The target is MazF, a bacterial endoribonuclease. The site on it combines a largely hydrophobic patch of helix and strand with neighbouring loops that carry polar and charged side chains.

Target sequence: MIEVRRGDVVLVAFPFVSESQVQRKRRPALVVQSDRYNRRRAAVIIAAITSSRAHQELPSKVAVAKDSPEGLSAGLKLDSVVDCQTLATVPREEIVRRLGRFSPEFMRIVDRALEDALGLTPPT

Starting nanobody (VHH), numbered sequentially rather than by an antibody scheme: QVQLQESGGGLVQAGGSLRLSCAASGSIISVYAMGWYRQAPGKEREFVAGISPFGSTDYADSVKGRFTISRDNAKNTVYLQMNSLKPEDTAVYYCAVGRLYSVDKARLKPSEYDYWGQGTQVTVSS

Folding the sequences together gives this model.
Amino acid sequence: MIEVRRGDVVLVAFPFVSESQVQRKRRPALVVQSDRYNRRRAAVIIAAITSSRAHQELPSKVAVAKDSPEGLSAGLKLDSVVDCQTLATVPREEIVRRLGRFSPEFMRIVDRALEDALGLTPPT
Amino acid sequence: QVQLQESGGGLVQAGGSLRLSCAASGSIISVYAMGWYRQAPGKEREFVAGISPFGSTDYADSVKGRFTISRDNAKNTVYLQMNSLKPEDTAVYYCAVGRLYSVDKARLKPSEYDYWGQGTQVTVSS
């Protein structure tokens, strides 16, 4: 069972059905769950990490270039987007491995994106 | 809070080259669209070049083929290589950082840049 911390980038196995067969896809995801709760052997709250394919500009999305310091430290192989609107709670057992982690400075940027996605940013 | 500091301006003969640098502090600029603007005396600030987080670029028609924007994310720095300079390029050049949410755009509306540098003077003599 892999131990995780907030800011870890992890590979998560998701079941996927294609042509009457169950297939598993492994996708990067960002652990956004408080470390208070990460010490348990339960589910983990993650934000989806997707490829950089044409995304609309949204306050809830954070770009990560694969060859930036952030992309390298996270173990990302593609230009990616942290999509803070796509949150999921996954069983810890579905975490395949840790790919890397984002710095506290990058996580402060993610925090602003999470606040936007969750309606926690005051209107101005 | 992002702070931007331009450098590399100066006096150069027509046909010459300069390389402007824009060093950023206070945040990670690799997540933002970055731009260069310029302003000649008595004129409005105009777009020169922009670069997206993923490396897409855009240029004003007046500088296409002569200017190249680039970024070095490890150094948190954006560059403007200016070749074949003309007297019409004389202006104060400003670096700007776009709002957090610019994923794939190289050029934003002027109101969508949240922070601006103090500018560096470029003077091109005949």
């Amino acid at each position: 069972m892999i131990e995780v911390r907030r800011g870890d980038v992890v590979l998560v196995a998701f079941p996927f059905v294609s042509e009457s067969q169950v297939q598993r896809k492994r996708r990067p995801a960002l652990v956004v769950q408080s470390d208070r709760y990460n010490r348990r052997r339960a589910a983990v709250i993650i934000a989806a990490i997707t490829s950089s394919r044409a995304h609309q500009e949204l306050p809830s999305k954070v770009a990560v270039a694969k060859d930036s310091p952030e992309g390298l430290s996270a173990g990302l192989k593609l230009d990616s987007v942290v999509d803070c609107q796509t949150l999921a709670t996954v069983p810890r057992e579905e975490i395949v491995r840790r790919l890397g982690r984002f710095s506290p400075e990058f996580m402060r940027i993610v925090d602003r994106a999470l606040e936007d996605a969750l309606g926690l940013t005051p209107p101005t | 809070q992002v702070q931007l500091q331009e450098s590399g301006g100066g006096l150069v003969q027509a046909g010459g080259s300069l390389r402007l640098s824009c060093a950023a502090s206070g945040s990670i600029i690799s997540v933002y669209a970055m731009g260069w603007y310029r302003q000649a005396p008595g004129k409005e600030r105009e777009f020169v070049a922009g670069i997206s987080p993923f490396g897409s670029t855009d240029y004003a028609d007046s500088v296409k083929g002569r200017f190249t924007i680039s970024r070095d994310n490890a150094k948190n720095t954006v560059y403007l290589q200016m070749n074949s300079l003309k007297p019409e390029d004389t202006a104060v050049y400003y670096c700007a950082v776009g709002r957090l949410y610019s994923v794939d755009k190289a050029r934003l509306k002027p109101s969508e840049y949240d922070y601006w540098g103090q500018g560096t003077q470029v003077t091109v003599s005949s």

Structures and binding effects here are all model predictions, and experiments might show otherwise.

At the start, the nanobody's CDR1 places I28 and V31 against the target's F106 and its neighbours, while S30 hydrogen-bonds to target E70. In CDR2, P53 and F54 lie over target A63. In CDR3, L100 touches target I109, Y101 meets target L58 and P59, and K105 forms a salt bridge with target E57. Each design makes swaps in the parent sequence, the best one so far.

Variant I28Y, scored against the target, shows a large predicted loss in affinity. In the parent, this CDR1 isoleucine rests against target E70, E105, F106 and I109. With tyrosine, no reliable pose emerges, suggesting that the spot has little room for a long ring with a polar tip.

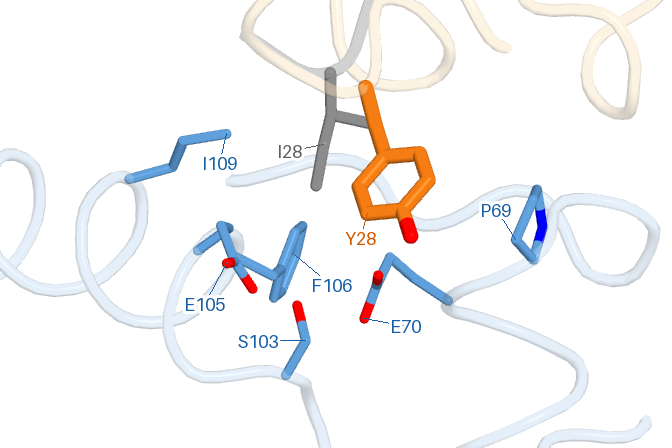
I28Y near target E70, E105, F106 and I109, with the old side chain gray, the new one orange and target residues blue. Here and below, any dashes link polar atoms that lie close in one sampled model; some don't hold up in repeat predictions, and the text doesn't count them.

The sequence containing S27I is predicted to bind more loosely. The CDR1 serine only grazes target E105 and I109, and isoleucine finds no lasting contact, while binder V31 loses target V62. The added hydrophobic bulk seems to disturb the loop without being buried.

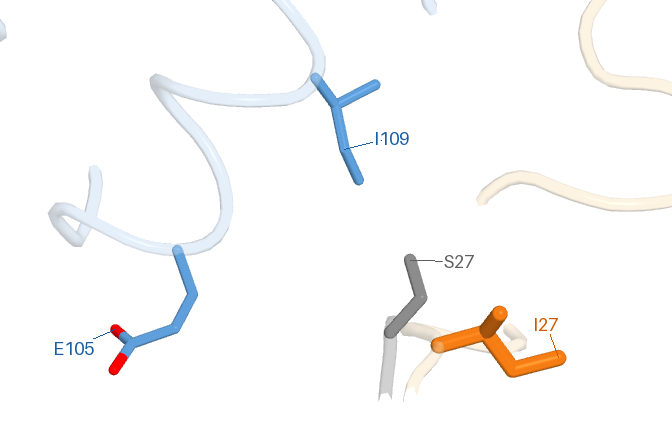
S27I beside target E105 and I109.

In simulations of the complex, the I28L variant is predicted to bind less favorably than the parent. Leucine reaches the same target residues as isoleucine, and binder V103 gains a contact with target E57, so the contacts do not explain the loss. Isoleucine's branching close to the backbone may simply fit better.

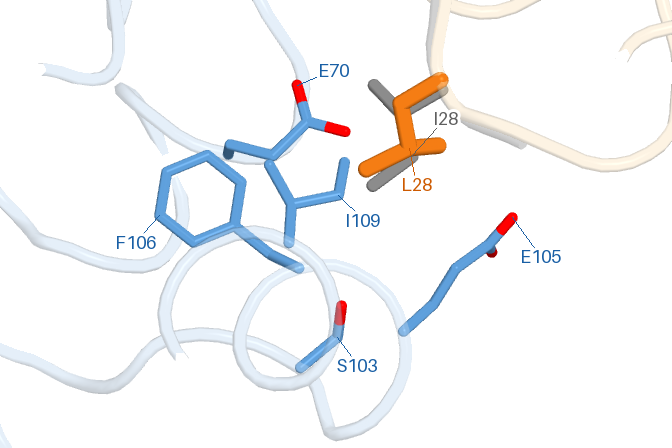
I28L among target E70, E105, F106 and I109.

Variant S102G with V103T brings a predicted gain in affinity. In CDR3, S102 has no stable contact and V103 only brushes target V81. Now the G102 backbone hydrogen-bonds to target H55 and to the backbone of target K61, while T103 sits against target E57 and hydrogen-bonds to it. Binder V31 also picks up target I109. Glycine may let the loop settle closer, and threonine offers a hydroxyl suited to glutamate, but their shares cannot be separated. Both swaps enter the parent sequence.

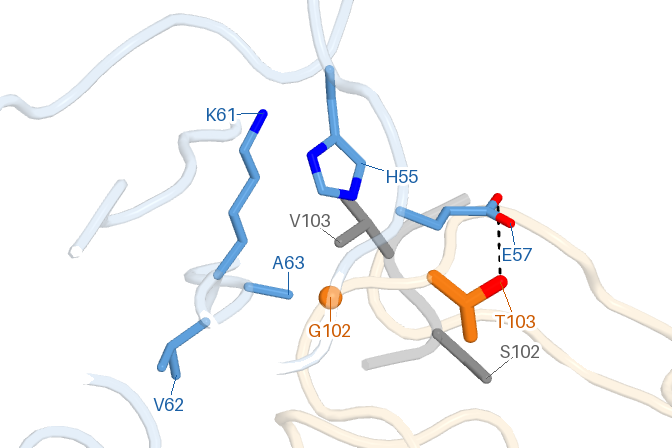
S102G and V103T near target H55, E57 and K61, with the old binder laid onto the new pose.

The sequence containing F54L is expected to bind far more loosely. The parent's CDR2 phenylalanine covers target S52, A63, A65, D79 and S80, whereas the leucine variant has no dependable pose. These small target side chains probably form a shallow surface that suits a broad, flat ring.

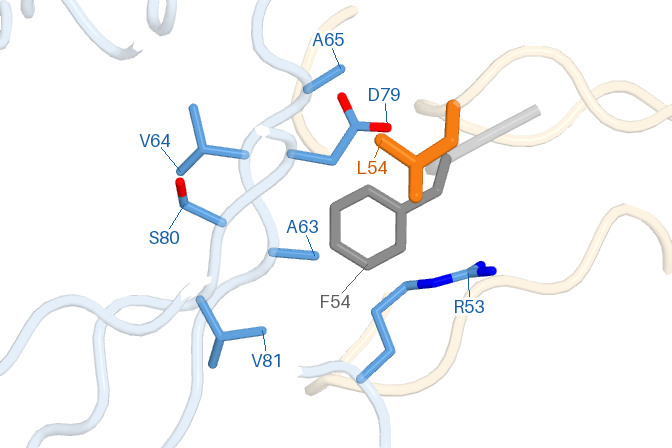
F54L near target A63, A65, D79, S80 and V81.

In the modelled complex, the V31N variant is expected to bind much less favorably than the parent. This CDR1 valine nestles against target V62, F106 and I109, all hydrophobic. Asparagine leaves the placement uncertain, plausibly because its amide would shed water there without finding hydrogen-bond partners.

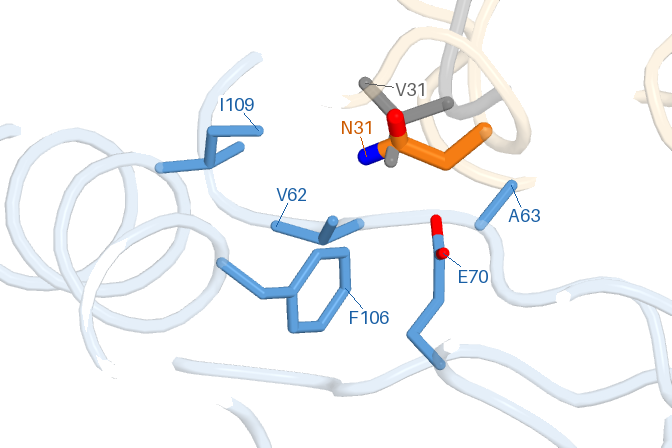
V31N beside target V62, F106 and I109.

Variant S30T with G102K shows a large predicted drop in affinity. The swaps alter the serine that hydrogen-bonds to target E70 and the glycine whose backbone binds target H55 and K61, and no trustworthy pose results. Threonine's methyl might crowd CDR1, or lysine's charge might be unwelcome beside target K61. Either could be responsible.

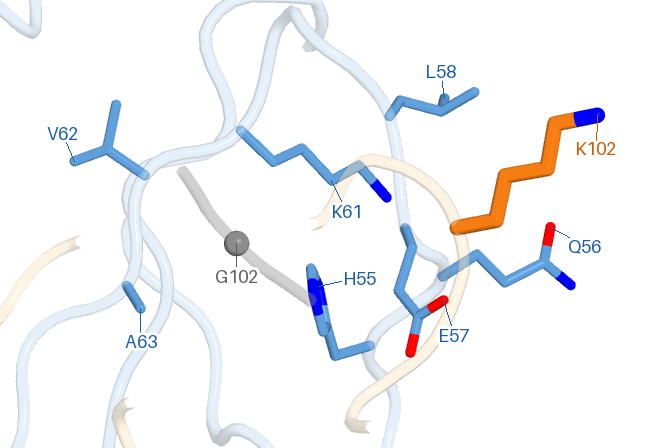
G102K near target H55, E57 and K61, with the variant laid onto the earlier design's pose.

The sequence containing G102W and T103H is predicted to bind much more loosely. Tryptophan lies against target E57, K61, A63 and V81, trading glycine's hydrogen bonds for a backbone bond to target L58. Histidine still touches target E57 but lacks threonine's hydrogen bond. Binder Y101 gains a bond to that residue's backbone, and binder F54 loses target S80. The new packing may not repay the lost bonds, though neither swap is tested alone.

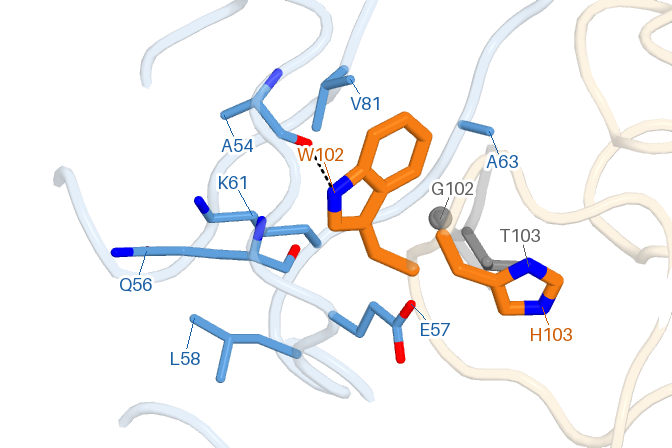
G102W and T103H near target E57, L58, K61, A63 and V81.

In simulations, the variant with V31N and K105R is predicted to bind far less favorably than the parent. No credible pose preserves valine's hydrophobic contacts or the CDR3 lysine's salt bridge to target E57. V31N alone already causes a large predicted loss, so this says little about arginine, which keeps the positive charge.

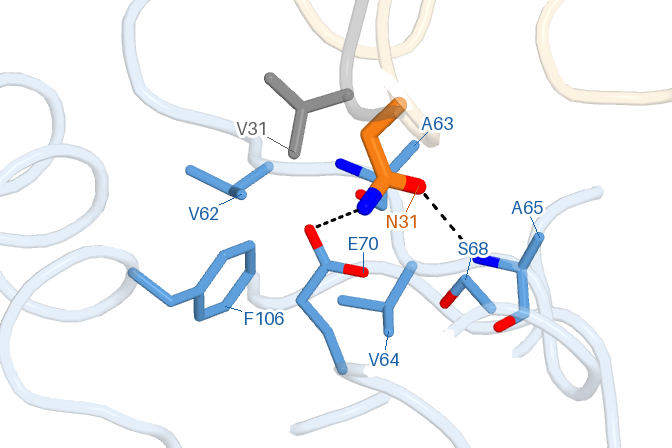
V31N near target V62, A63, E70 and F106.

Variant G102F yields a predicted gain in affinity. Glycine's backbone hydrogen bonds give way to a ring that contacts target H55, Q56, E57, K61, V62, A63 and V81. Binder L100 gains target E57 and binder Y101 gains target R112, although F54 loses target S80 and the binder's D104 comes near the like-charged E57. The ring appears to fill a hollow between the target's loop and strands, outweighing those costs. F102 joins the parent sequence.

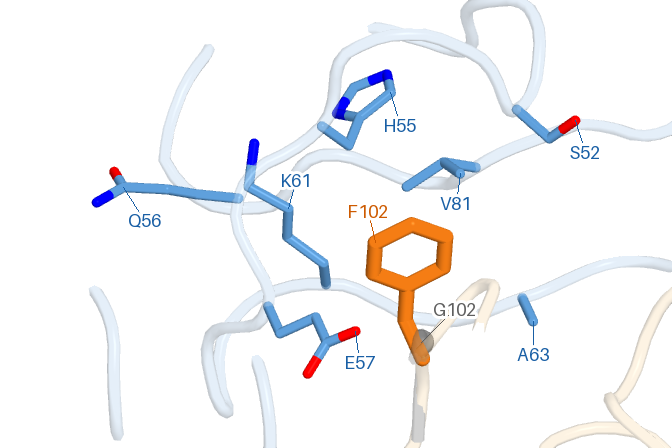
G102F among target H55, Q56, E57, K61, A63 and V81.

The sequence containing F54K is expected to bind far more loosely. The phenylalanine lies on target S52, A63, A65 and D79. Lysine could in principle pair with that aspartate, yet the model cannot place the variant with confidence. As with leucine, losing the flat ring is a likely cause.

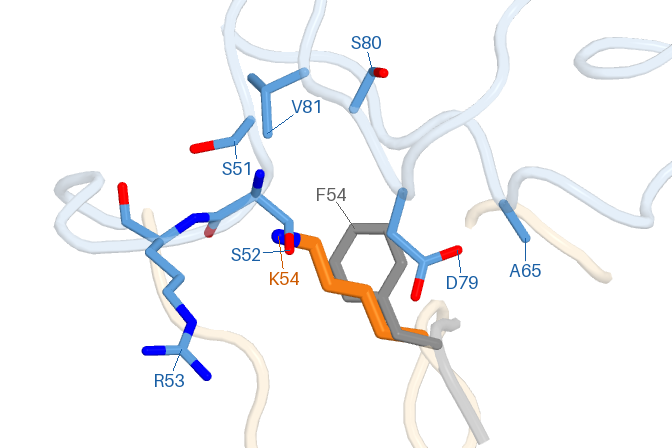
F54K near target S52, A65 and D79, with the variant laid onto the earlier design's pose.

In the modelled complex, the F102S variant is predicted to bind less favorably than the parent. Of the ring's broad contacts, serine keeps only target V62. Binder L100 also loses target E57, and a new hydrogen bond from the binder's D104 backbone to E57 evidently does not compensate. This supports the idea that filling the hollow matters.

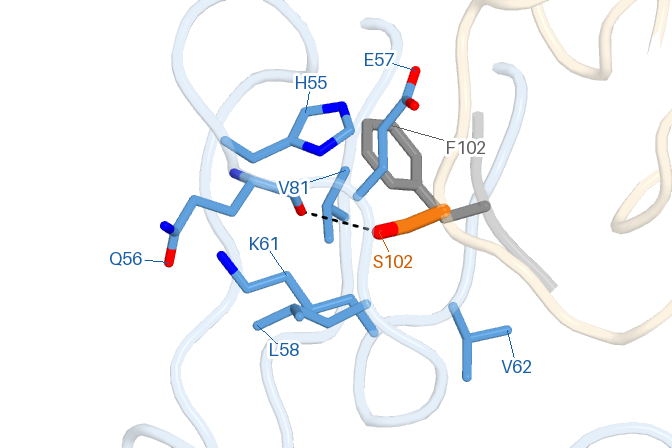
F102S near target H55, Q56, E57, K61, V62 and V81.

Variant Y101L with T103Y shows a large predicted loss in affinity. In the parent's CDR3, Y101 lies against target V62, I109 and R112 and makes a backbone-to-backbone hydrogen bond with target A63. Leucine instead touches target L58 and P59. Y103 gives up threonine's hydrogen bond to target E57 for one to the target's Q56 backbone, and spreads over E57, K61, A63 and V81. Binder F102 loses target K61, and L100 loses target E57 and P59. The loop seems to shift, perhaps because Y103 competes for F102's space, but either swap could drive the loss.

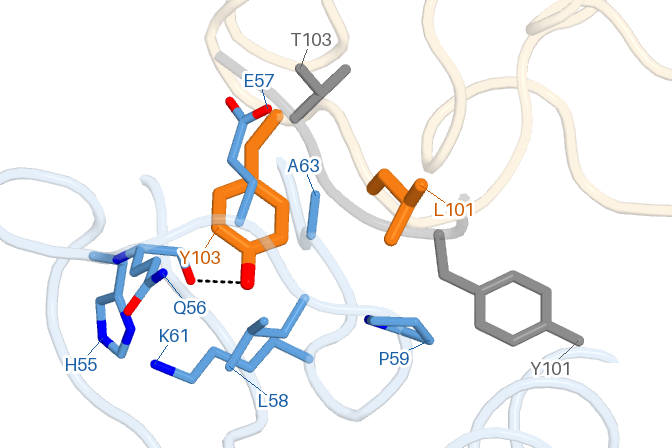
Y101L and T103Y near target Q56, E57, L58, P59, K61 and A63, with the old binder laid onto the new pose.

The sequence containing F54Y and T103V is predicted to bind much more loosely. Tyrosine adds a hydroxyl to the ring covering target A63 and A65, valine removes the hydroxyl that bonds to target E57, and the pose becomes unreliable. The starting design accommodates V103, which casts some suspicion on Y54 without isolating it.

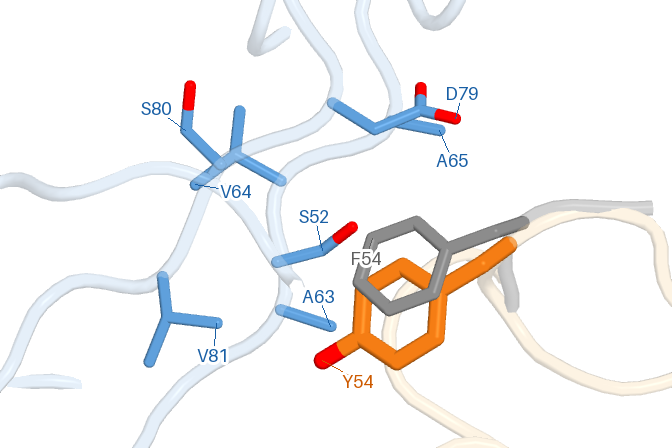
F54Y near target S52, A63, A65 and D79, with the variant laid onto the earlier design's pose.

In simulations, the variant with I28V and S30N is expected to bind far less favorably than the parent, and it has no well-defined pose. Valine shortens the side chain resting on target E70, E105 and F106, while asparagine changes the reach of the hydrogen-bonding group facing E70. Both may loosen CDR1's fit, in unknown proportions.

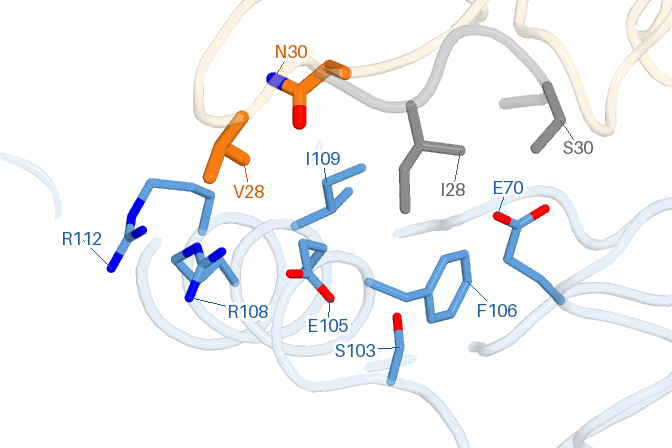
I28V and S30N near target E70, E105, F106 and I109, with the variant laid onto the earlier design's pose.

Variant I29V with P53V gives a large predicted drop in affinity. In CDR1, I29 has no consistent target contact, whereas V29 meets target E105, F106 and I109. In CDR2, proline's packing on target A63 dwindles to valine's light touch on A63 and A65. Binder Y101 gains contacts with target P59 and framework N73 hydrogen-bonds to target D67, but binder V31 loses target V62 and I109, and L100 loses target E57. The pair seems to reseat the loops at the expense of established packing.

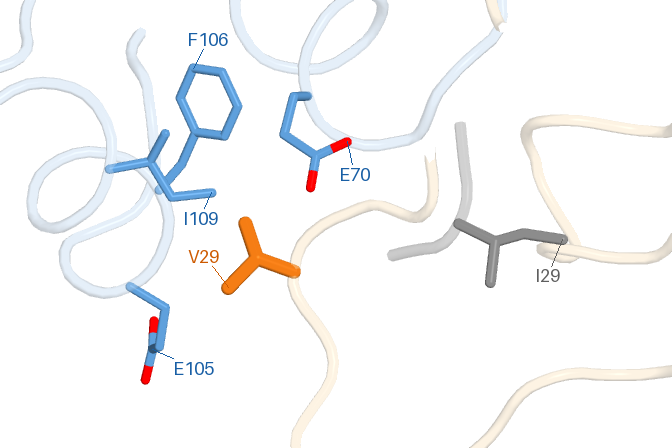
I29V near target E70, E105, F106 and I109, with the old binder laid onto the new pose.

The best design overall is the one made by G102F, which differs from the start by S102F and V103T. It is predicted to bind far better than the starting nanobody, with a confidently modelled interface.

Final sequence: QVQLQESGGGLVQAGGSLRLSCAASGSIISVYAMGWYRQAPGKEREFVAGISPFGSTDYADSVKGRFTISRDNAKNTVYLQMNSLKPEDTAVYYCAVGRLYFTDKARLKPSEYDYWGQGTQVTVSS

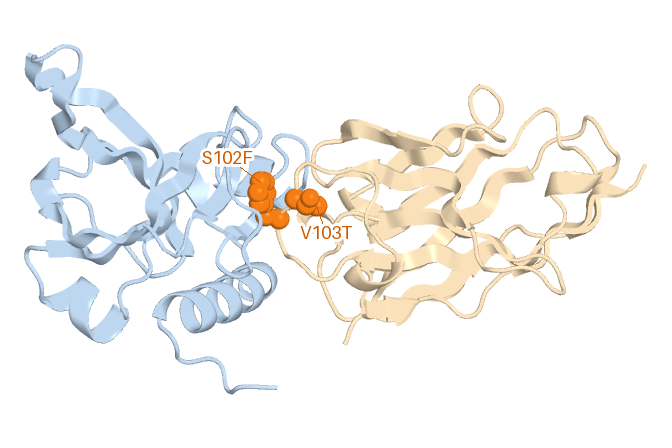
The whole final complex, with the target pale blue, the binder pale orange and the side chains that differ from the start as orange spheres.

Against MazF, the predictions favor closely fitted hydrophobic side chains in all three binder loops. CDR1 does best with isoleucine at 28 and valine at 31 against the patch around target F106. CDR2 favors phenylalanine at 54, over target A63 and A65, with P53 beside it. In CDR3, phenylalanine at 102 is preferred to glycine or serine between target H55, K61 and V81, while Y101 lies along target V62 and I109. Polar contacts complete the site: binder S30 with target E70, and binder T103 and K105 with target E57. The evidence for keeping S30, P53, Y101 and T103 comes from paired swaps and is less certain, and K105's role rests on its modelled contacts.

The predictions argue against hydrophobic bulk at binder position 27, reshaping the side chain at 28, a polar amide at 31, and giving up the ring at 54 or 102. Extra contacts alone are a poor guide, especially when they displace the packing of V31 or F102.